# Nanobody mutations against an ArsR family regulator

The target is an ArsR family transcriptional regulator from Mesorhizobium.

Target sequence: MVDDLDRRILTALQKNNRLSFAELAELVGSSAASCMRRVNKLRLDGVIVADISLVDPKALGKSLTVVVTVELDRERLDLVDDFKRAMRAAKEITQCYMVTGDADFVLIVAVEDVEAFDVFVKTKLYTNPNIRKFKSMIALDRVKFEPRVTV

Starting nanobody binder, numbered sequentially: QVQLQESGGGLVQAGGSLRLSCAASGTTISLYDAGWYRQAPGKEREFVATIDIGGRTNYADSVKGRFTISRDNAKNTVYLQMNSLKPEDTAVYYCAVFPSLLSDFYDYEIYWGQGTQVTVSS

Co-folded model of the target and the binder:
């Protein structure tokens, strides 16, 4: 379903989503009309899931990123969906992955400082009775953050 | 081995008061932050109140002004004073202790009590 022209379109849009269809057409070697139809179809098909702006967390006072690994109580696997729902609802969590290995989930949490992280843990994380324990690690440097995929 | 035992629950009429106690054994609670959580039938467990090792408190919006969390380190006990009770406060109340972020930022283990039933009748 995704052909070579679609792949060039996706590559261009992942670098700059503010291109006009005329600019896009010039970059990918097609017409503006073809690019418009293809981009519309890629959105309808869910290949392009969202158009968003990336914001510098420091500019908004979100100076602390914490990586959290969570271990759940394996006798209460009936509560996993409730846990996922709670994680989706917490605004402080920017990413949440159910993972293989010793931990069950990995969270990326963005807050303003350690005090705000403490409040998040007590009000949003501890309300999940199936947590056995978790580990938290302050991110010292965001070495790479590229929410794109190789096409 | 840390163990927590809640007491003080029961049946009370709306507008009444109850005081919950959480007695800890196997540790000294002055080393931990503590909290109260509750779970109504068919609902998810929710945050009620916390108190840190320095005495700073935090409350859910639904209980602010009505509930007071406190601790007595000499008795190794955490309390929840519940005033102006409403039928919506009906739940099993759980005591929890957890490491303070000020003392151990990396590795957390949570200890829960068994729960005490609070029923508020209209």
């Amino acid at each position: 379903m995704v052909d070579d022209l679609d792949r060039r379109i996706l590559t261009a849009l992942q670098k700059n989503n503010r291109l006009s269809f005329a600019e896009l057409a010039e970059l990918v070697g097609s017409s503006a009309a073809s690019c418009m139809r293809r981009v519309n179809k890629l959105r309808l098909d869910g290949v392009i899931v969202a158009d968003i702006s990336l914001v510098d967390p420091k500019a908004l006072g979100k100076s602390l990123t914490v990586v959290v690994t969570v271990e759940l109580d394996r006798e209460r696997l009936d509560l996993v969906d409730d846990f996922k729902r709670a994680m989706r609802a917490a605004k402080e969590i920017t990413q949440c992955y159910m993972v293989t290995g010793d931990a069950d989930f990995v969270l990326i949490v963005a807050v303003e400082d350690v005090e705000a992280f403490d409040v998040f843990v007590k009000t949003k994380l501890y309300t999940n009775p199936n947590i056995r324990k978790f580990k938290s690690m302050i991110a010292l440097d965001r070495v790479k953050f590229e929410p794109r995929v190789t096409v | 081995q840390v163990q927590l035992q809640e007491s003080g629950g029961g049946l009370v009429q709306a507008g009444g008061s109850l005081r919950l106690s959480c007695a800890a054994s196997g540790t000294t609670i002055s080393l931990y932050d503590a909290g109260w959580y509750r779970q109504a039938p068919g609902k998810e467990r929710e945050f009620v109140a916390t108190i840190d090792i320095g005495g700073r408190t935090n409350y859910a919006d639904s209980v602010k002004g009505r509930f007071t969390i406190s601790r007595d380190n000499a008795k190794n006990t955490v309390y929840l004073q519940m005033n102006s009770l409403k039928p919506e406060d009906t739940a099993v109340y759980y005591c929890a202790v957890f490491p303070s972020l000020l003392s151990d930022f990396y590795d957390y283990e949570i200890y829960w009590g068994q729960g005490t039933q609070v029923t508020v009748s209209s």

All structures and binding outcomes here are computed predictions, not measurements.

## Trial 1

The binder's Phe98 rests against target Lys122 and Tyr126, and its Ile110 against Tyr126 and Ile131. Would mutating phenylalanine 98 to tryptophan and isoleucine 110 to phenylalanine compromise its hold?

Yes, the predicted hold is far weaker, and no reliable binding pose emerges. Both mutations enlarge CDR3 side chains beside Tyr126, so crowding is a plausible cause. The starting sequence remains the working design.

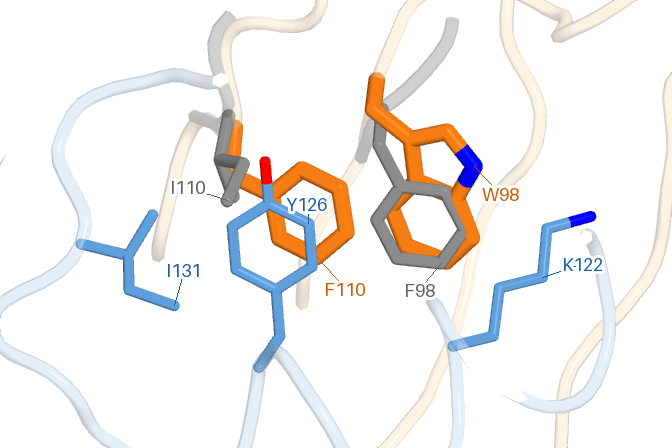
Isoleucine 110 to phenylalanine and phenylalanine 98 to tryptophan near target Lys122, Tyr126 and Ile131, with old side chains gray, new ones orange and target residues blue. The close-ups each come from a single predicted structure, whose polar contacts are dashed; some don't hold up in repeat predictions, and the text doesn't count them.

## Trial 2

Binder Thr50 meets target Lys122, Asn58 grazes Val119 and Thr123, and Phe105 lies against Val114, Phe117 and Ile138. Would skipping threonine 50 to arginine, asparagine 58 to arginine and phenylalanine 105 to lysine mean missing a better binder?

No, predicted binding declines sharply, leaving no credible pose. Positive charge probably suits neither the neighbourhood of Lys122 nor the hydrophobic patch under Phe105.

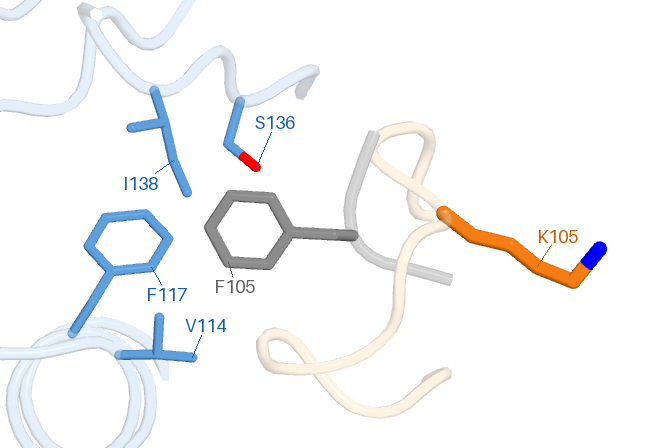
Phenylalanine 105 to lysine, laid onto the earlier pose, with target Val114, Phe117, Ser136 and Ile138.

## Trial 3

Binder Asp33 in CDR1 forms a salt bridge with target Lys122, and Phe105 covers the hydrophobic patch. Tyr106 touches target Lys135 and Met137 and hydrogen-bonds to Ser136, backbone to backbone. Is the combination of aspartate 33 to leucine, phenylalanine 105 to arginine and tyrosine 106 to glycine deleterious?

Yes, severely so in the prediction, which finds no dependable pose. Leucine cannot form the salt bridge, arginine brings charge to a greasy surface, and glycine may loosen the loop. Any of these could contribute.

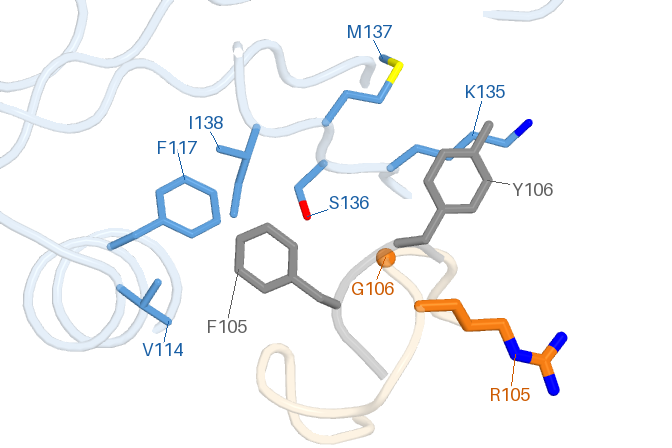
Tyrosine 106 to glycine and phenylalanine 105 to arginine, with target Phe117, Lys135, Ser136 and Ile138.

## Trial 4

Binder Arg56 in CDR2 pairs with target Glu115, and Asp107 leans on Lys135. What are arginine 56 to isoleucine and aspartate 107 to tryptophan likely to do to binding?

Likely nothing, so the working design stays. Trp107 spreads over target Lys133, Phe134 and Lys135, but Ile56 makes no lasting contact. Binder Phe105 also leaves Phe117 and Ile138, and Tyr106 loses its backbone bond. Gains and losses may cancel.

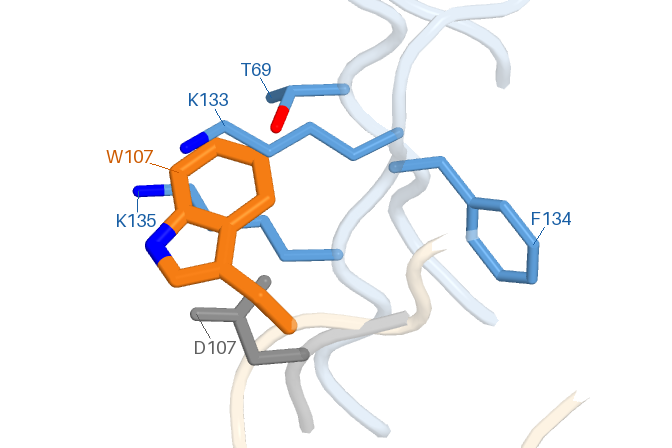
Aspartate 107 to tryptophan, with target Lys133, Phe134 and Lys135.

## Trial 5

Binder Phe98 contacts target Lys122 and Tyr126, Leu101 contacts Phe117 and Asp118, and Asp107 contacts Lys135. What's the verdict on phenylalanine 98 to aspartate, leucine 101 to histidine and aspartate 107 to leucine?

Unfavourable, with far weaker predicted binding and no trustworthy pose. Polar groups replace hydrophobic side chains beside the target's aromatic rings, which probably costs packing, while an acid disappears from beside a lysine.

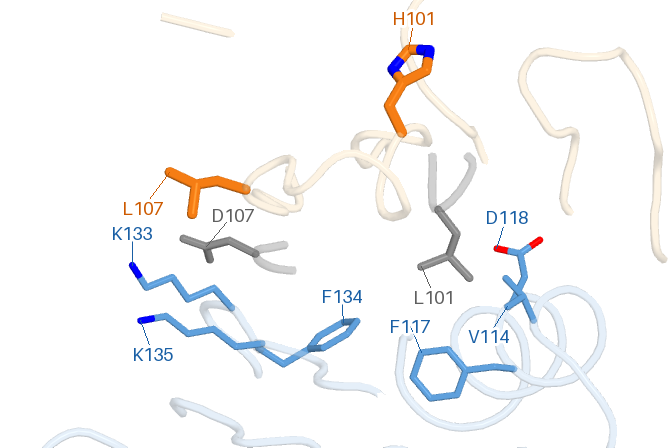
Aspartate 107 to leucine and leucine 101 to histidine, laid onto the earlier pose, with target Phe117, Asp118 and Lys135.

## Trial 6

Binder Asp33 pairs with target Lys122, and Tyr106 runs along Lys135, Ser136 and Met137. Would aspartate 33 to leucine and tyrosine 106 to glycine, with Phe105 intact, compromise the hold?

Yes, the predicted hold is again far weaker, with no convincing pose. The collapse in trial 3 therefore does not require Arg105. The missing salt bridge, a floppier loop or both could be responsible.

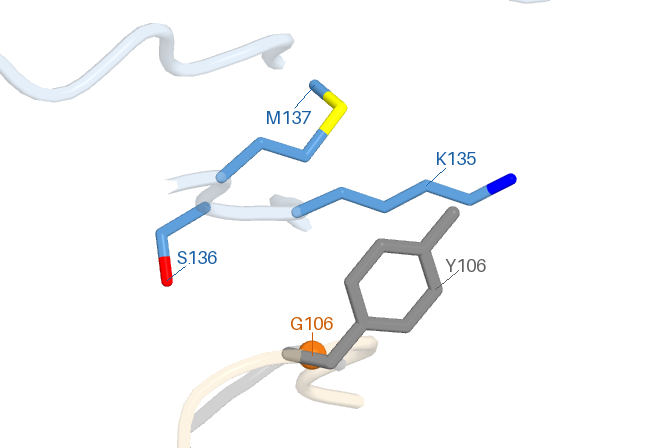
Tyrosine 106 to glycine, with target Lys135, Ser136 and Met137.

## Trial 7

Binder Leu101 sits against target Phe117 and Asp118, and Ile110 against Tyr126 and Ile131. Would passing over leucine 101 to isoleucine and isoleucine 110 to proline mean missing a better binder?

Yes, this variant is predicted to bind better, and it becomes the working design. Ile101 keeps the same partners, while Pro110 retains only Tyr126. Binder Phe105 loses Phe117, Ile138 and its backbone bond to Ser136, so the contacts do not explain the gain. Branched isoleucine and cyclic proline both restrict the backbone and might steady CDR3.

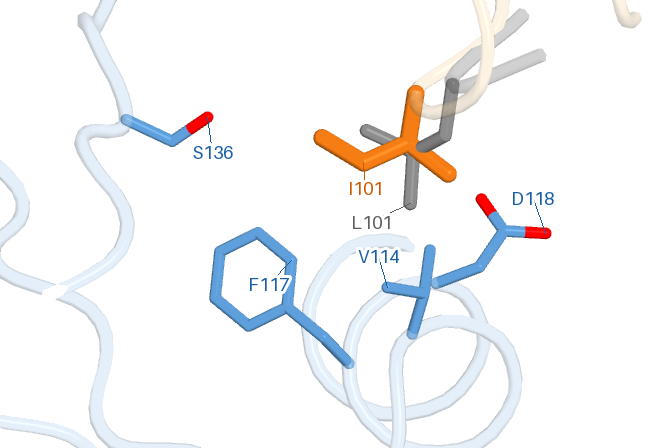
Leucine 101 to isoleucine, with target Val114, Phe117 and Asp118.

## Trial 8

Binder Arg56 forms a salt bridge with target Glu115, while Tyr106 touches Lys135 and bonds to the Ser136 backbone. Are arginine 56 to asparagine and tyrosine 106 to glutamine deleterious?

No, the pair is predicted to be neutral and is not kept. Asn56 has no stable partner, and Gln106 only skims target Phe134, Lys135 and Ser136. Neither the Glu115 salt bridge nor the tyrosine ring appears essential.

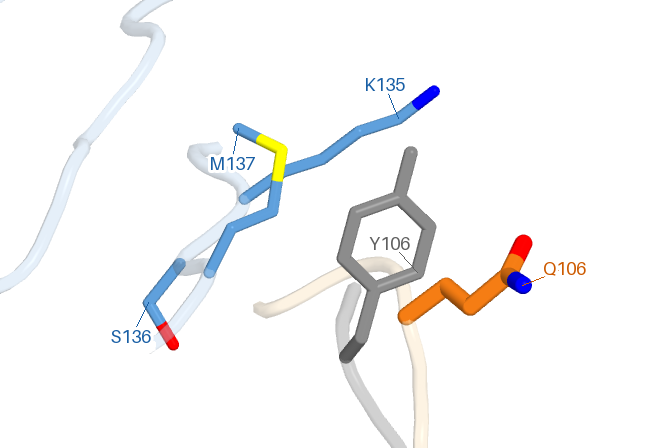
Tyrosine 106 to glutamine, with target Lys135, Ser136 and Met137.

## Trial 9

Binder Leu31 in CDR1 has no consistent target contact, while Tyr106 meets target Lys135 and Ser136. What are leucine 31 to aspartate and tyrosine 106 to aspartate likely to do to binding?

Likely enhance it, and both join the working design. Asp31 remains without a partner, and Asp106 just brushes Lys135, without the backbone bond to Ser136. Direct contacts offer little explanation, but extra negative charge may complement the target strand carrying Arg132, Lys133 and Lys135.

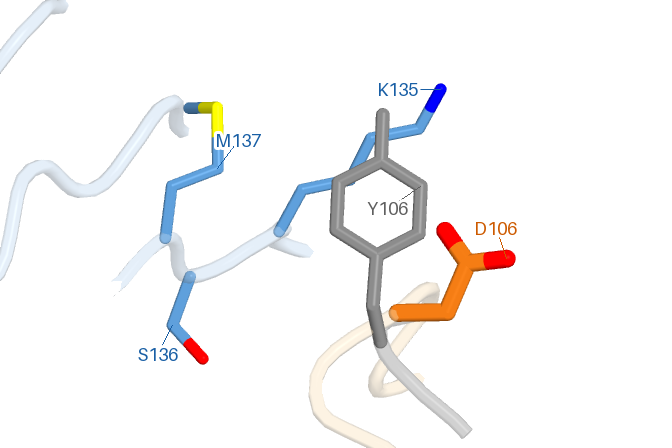
Tyrosine 106 to aspartate, with target Lys135, Ser136 and Met137.

## Trial 10

Binder Leu102 lightly touches target Val114, as Asp106 does Lys135. What's the verdict on leucine 102 to serine and aspartate 106 to tyrosine?

Unfavourable, with weaker predicted binding. Tyr106 regains target Lys135, Met137 and the Ser136 backbone bond, and binder Tyr37 adds packing against Lys122. However, Ser102 makes no lasting contact, and binder Asp107 loses a salt bridge with Lys133. Charge pairing may matter more here than added packing, though the serine could share the blame.

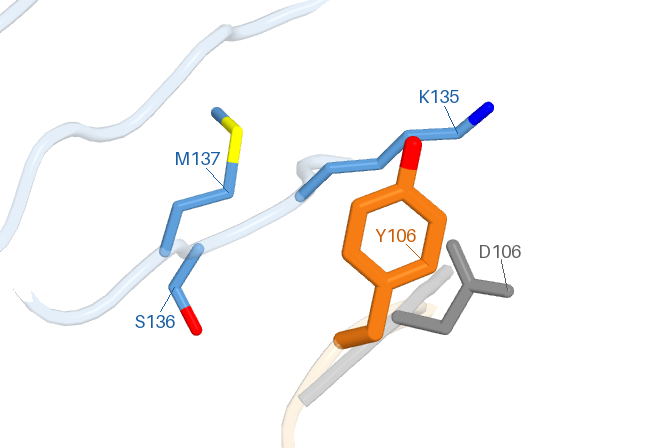
Aspartate 106 to tyrosine, with target Lys135, Ser136 and Met137.

## Trial 11

Binder Leu102 grazes target Val114, and Pro110 rests on Tyr126. Would leucine 102 to tyrosine and proline 110 to leucine compromise the hold?

Yes, the modelled hold weakens. Tyr102 only skims target Val114 and Glu115. Leu110 adds Ile131 and a backbone hydrogen bond with Arg132, yet binder Asp107 again loses Lys133. Removing proline may let the loop settle less favourably despite the new contacts.

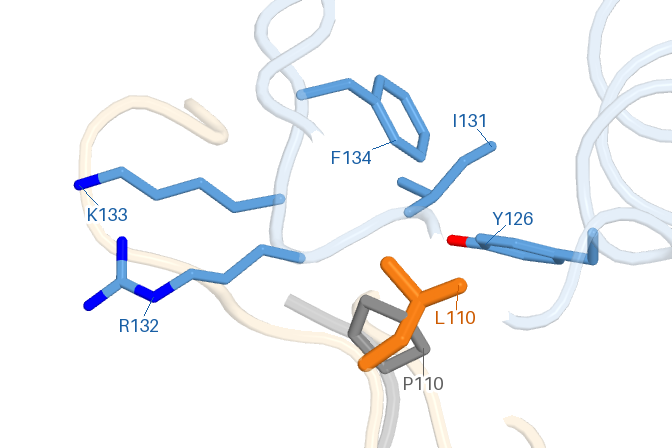
Proline 110 to leucine, with target Tyr126, Ile131 and Arg132.

## Trial 12

Binder Asp52 is in slight contact with target Lys122, Phe105 currently has no steady partner, and Pro110 meets Tyr126. Would skipping aspartate 52 to glutamate, phenylalanine 105 to tyrosine and proline 110 to tryptophan mean missing a better binder?

No, predicted binding falls steeply. Glu52 approaches the like charge of target Asp118, and Tyr105 finds no partner. Trp110 reaches Tyr126, Ile131 and Phe134, but binder Glu109 loses Lys133. Repulsion and excess bulk are both plausible causes.

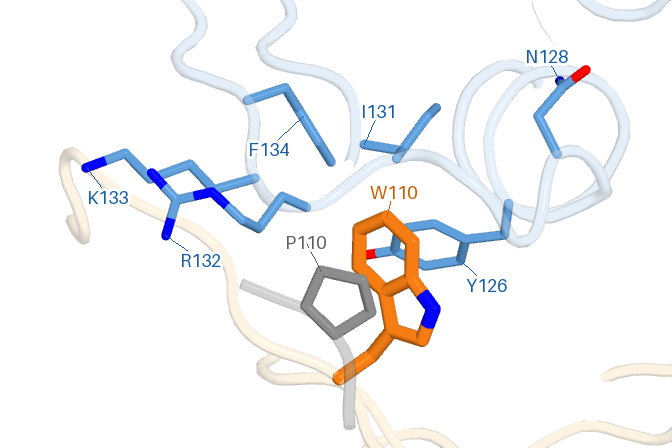
Proline 110 to tryptophan, with target Tyr126, Ile131, Lys133 and Phe134.

## Trial 13

Binder Arg56 now only brushes target Glu115, and Glu109 lies against Lys133. Are arginine 56 to lysine and glutamate 109 to leucine deleterious?

Yes, predicted binding weakens. Lys56 forms a salt bridge with Glu115, and Leu109 contacts target Arg132 and Lys133. However, binder Asp107 loses a salt bridge with Lys135, and Tyr108 its backbone bond with Phe134. Since position 56 tolerates other replacements, losing an acid beside this basic strand is the likelier cause.

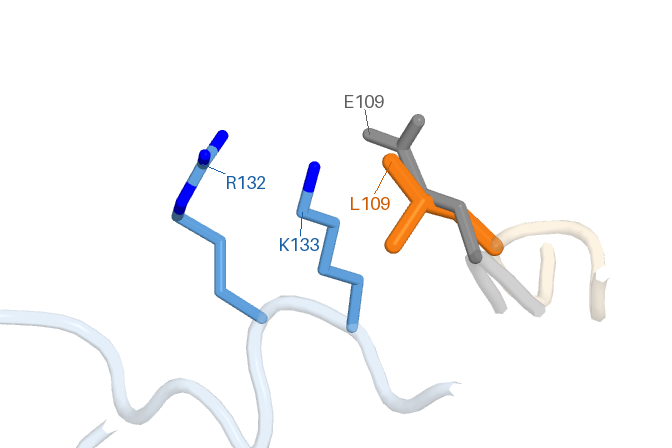
Glutamate 109 to leucine, with target Arg132 and Lys133.

## Trial 14

Binder Phe98 contacts target Lys122 and Tyr126, while Phe105 has no persistent contact. What are phenylalanine 98 to tyrosine and phenylalanine 105 to leucine likely to do to binding?

Likely nothing, and neither is kept. Tyr98 preserves the same contacts, and Leu105 stays disengaged. Position 98 seems to accept either six-membered ring, whereas the variants carrying tryptophan or aspartate there fare badly.

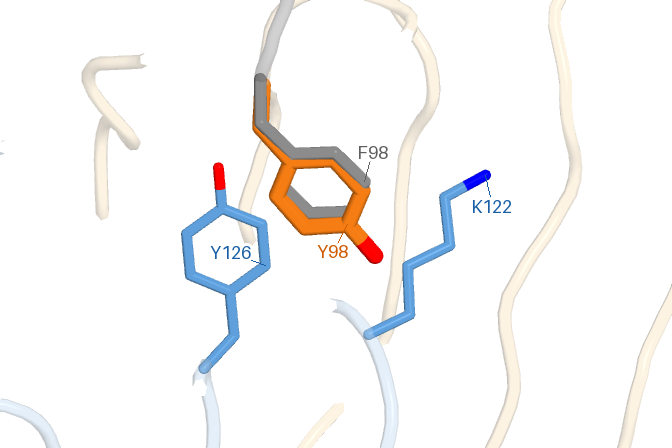
Phenylalanine 98 to tyrosine, with target Lys122 and Tyr126.

## Trial 15

Binder Asp33 pairs with target Lys122 while sitting near the like-charged Asp118. Ile101 covers target Val114, Phe117 and Asp118. What's the verdict on aspartate 33 to serine and isoleucine 101 to leucine?

Strongly unfavourable for predicted binding. Ser33 offers Lys122 only a hydrogen bond, and Leu101 merely grazes Asp118. Binder Asp106 gains a salt bridge with Lys135, but Asp107 loses its bridges to Lys133 and Lys135. Weaker charge pairing and poorer packing probably outweigh any relief from repulsion.

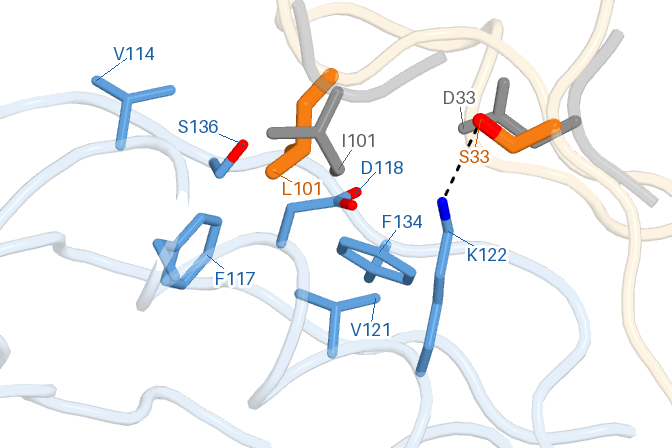
Isoleucine 101 to leucine and aspartate 33 to serine, with target Val114, Phe117, Asp118 and Lys122.

## Trial 16

Binder Tyr32 has no regular target contact, and Asn58 skims target Thr123. Tyr108 lies against target Phe134 and bonds to its backbone. Would tyrosine 32 to leucine, asparagine 58 to leucine and tyrosine 108 to histidine compromise the hold?

Unlikely; the hold is predicted to tighten, and all three enter the working design. Leu32 stays unengaged, while Leu58 finds a hydrophobic partner in target Val119. His108 keeps the Phe134 interactions and adds a hydrogen bond to Ser136. Binder Phe105 settles against Val66, Phe117 and Ser136. Together these gains plausibly outweigh Asp107 losing Lys133.

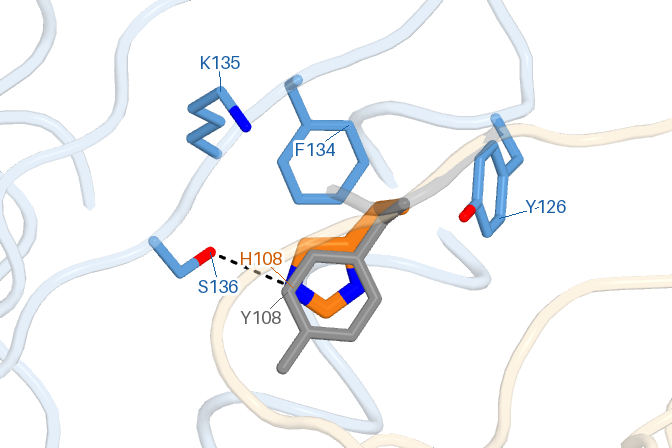
Tyrosine 108 to histidine, with target Tyr126, Phe134 and Ser136.

## Trial 17

Binder Asp33 pairs with target Lys122, Ile101 contacts Phe117 and Asp118, and His108 engages Phe134 and Ser136. Would passing over aspartate 33 to serine, isoleucine 101 to threonine and histidine 108 to phenylalanine mean missing a better binder?

No, predicted binding declines. Ser33 makes no stable contact, Thr101 trades Phe117 for Val121 and a hydrogen bond to Asp118, and Phe108 keeps Phe134 but loses Ser136. Binder Phe105 leaves Val66, Val114 and Phe117. New contacts from binder Leu102 to Val114 and Asp107 to Lys133 apparently cannot compensate.

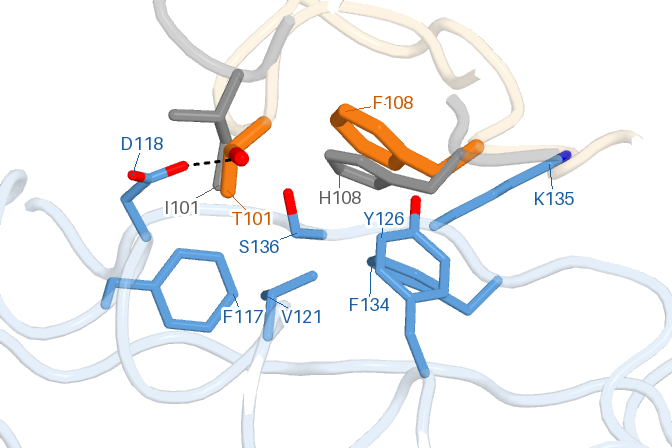
Histidine 108 to phenylalanine and isoleucine 101 to threonine, with target Phe117, Asp118, Phe134 and Ser136.

## What the target wants

The best design comes from trial 16 and carries Asp31, Leu32, Leu58, Ile101, Asp106, His108 and Pro110. It is predicted to bind far better than the start, with a confidently modelled interface.

Final sequence: QVQLQESGGGLVQAGGSLRLSCAASGTTISDLDAGWYRQAPGKEREFVATIDIGGRTLYADSVKGRFTISRDNAKNTVYLQMNSLKPEDTAVYYCAVFPSILSDFDDHEPYWGQGTQVTVSS

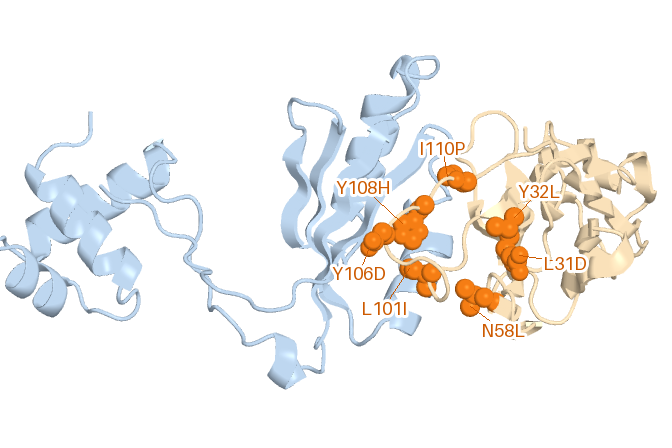
The final complex, with the target pale blue, the binder pale orange and side chains that differ from the start as orange spheres.

Because the mutations come in groups, each preference is an inference. On the target's helical face, the predictions favor binder Asp33 paired with Lys122, and every variant lacking it fares worse. They also favor phenylalanine or tyrosine at binder position 98 and compact Pro110 beside target Tyr126. Hydrophobic Leu58, Ile101 and Phe105 cover target Val119, Phe117 and the patch around Val66 and Ile138. The binder's framework residues Tyr37, Arg45 and Phe47, never varied, support the interface at target Tyr126, Pro129 and Thr123, respectively.

Along the target's basic strand, the predictions favor an acidic CDR3. In the final model, binder Asp107 pairs with Lys135 and Glu109 with Arg132. Asp106 and His108 make backbone bonds to Ser136 and Phe134, and His108 also hydrogen-bonds to Ser136.

The predictions argue against bulky residues at binder position 110, tryptophan or aspartate at 98, polar residues at 101, positive charge at 105, glycine at 106 and losing the acid at 109. Additional contacts appear to help only when the existing packing and charge pairing largely survive.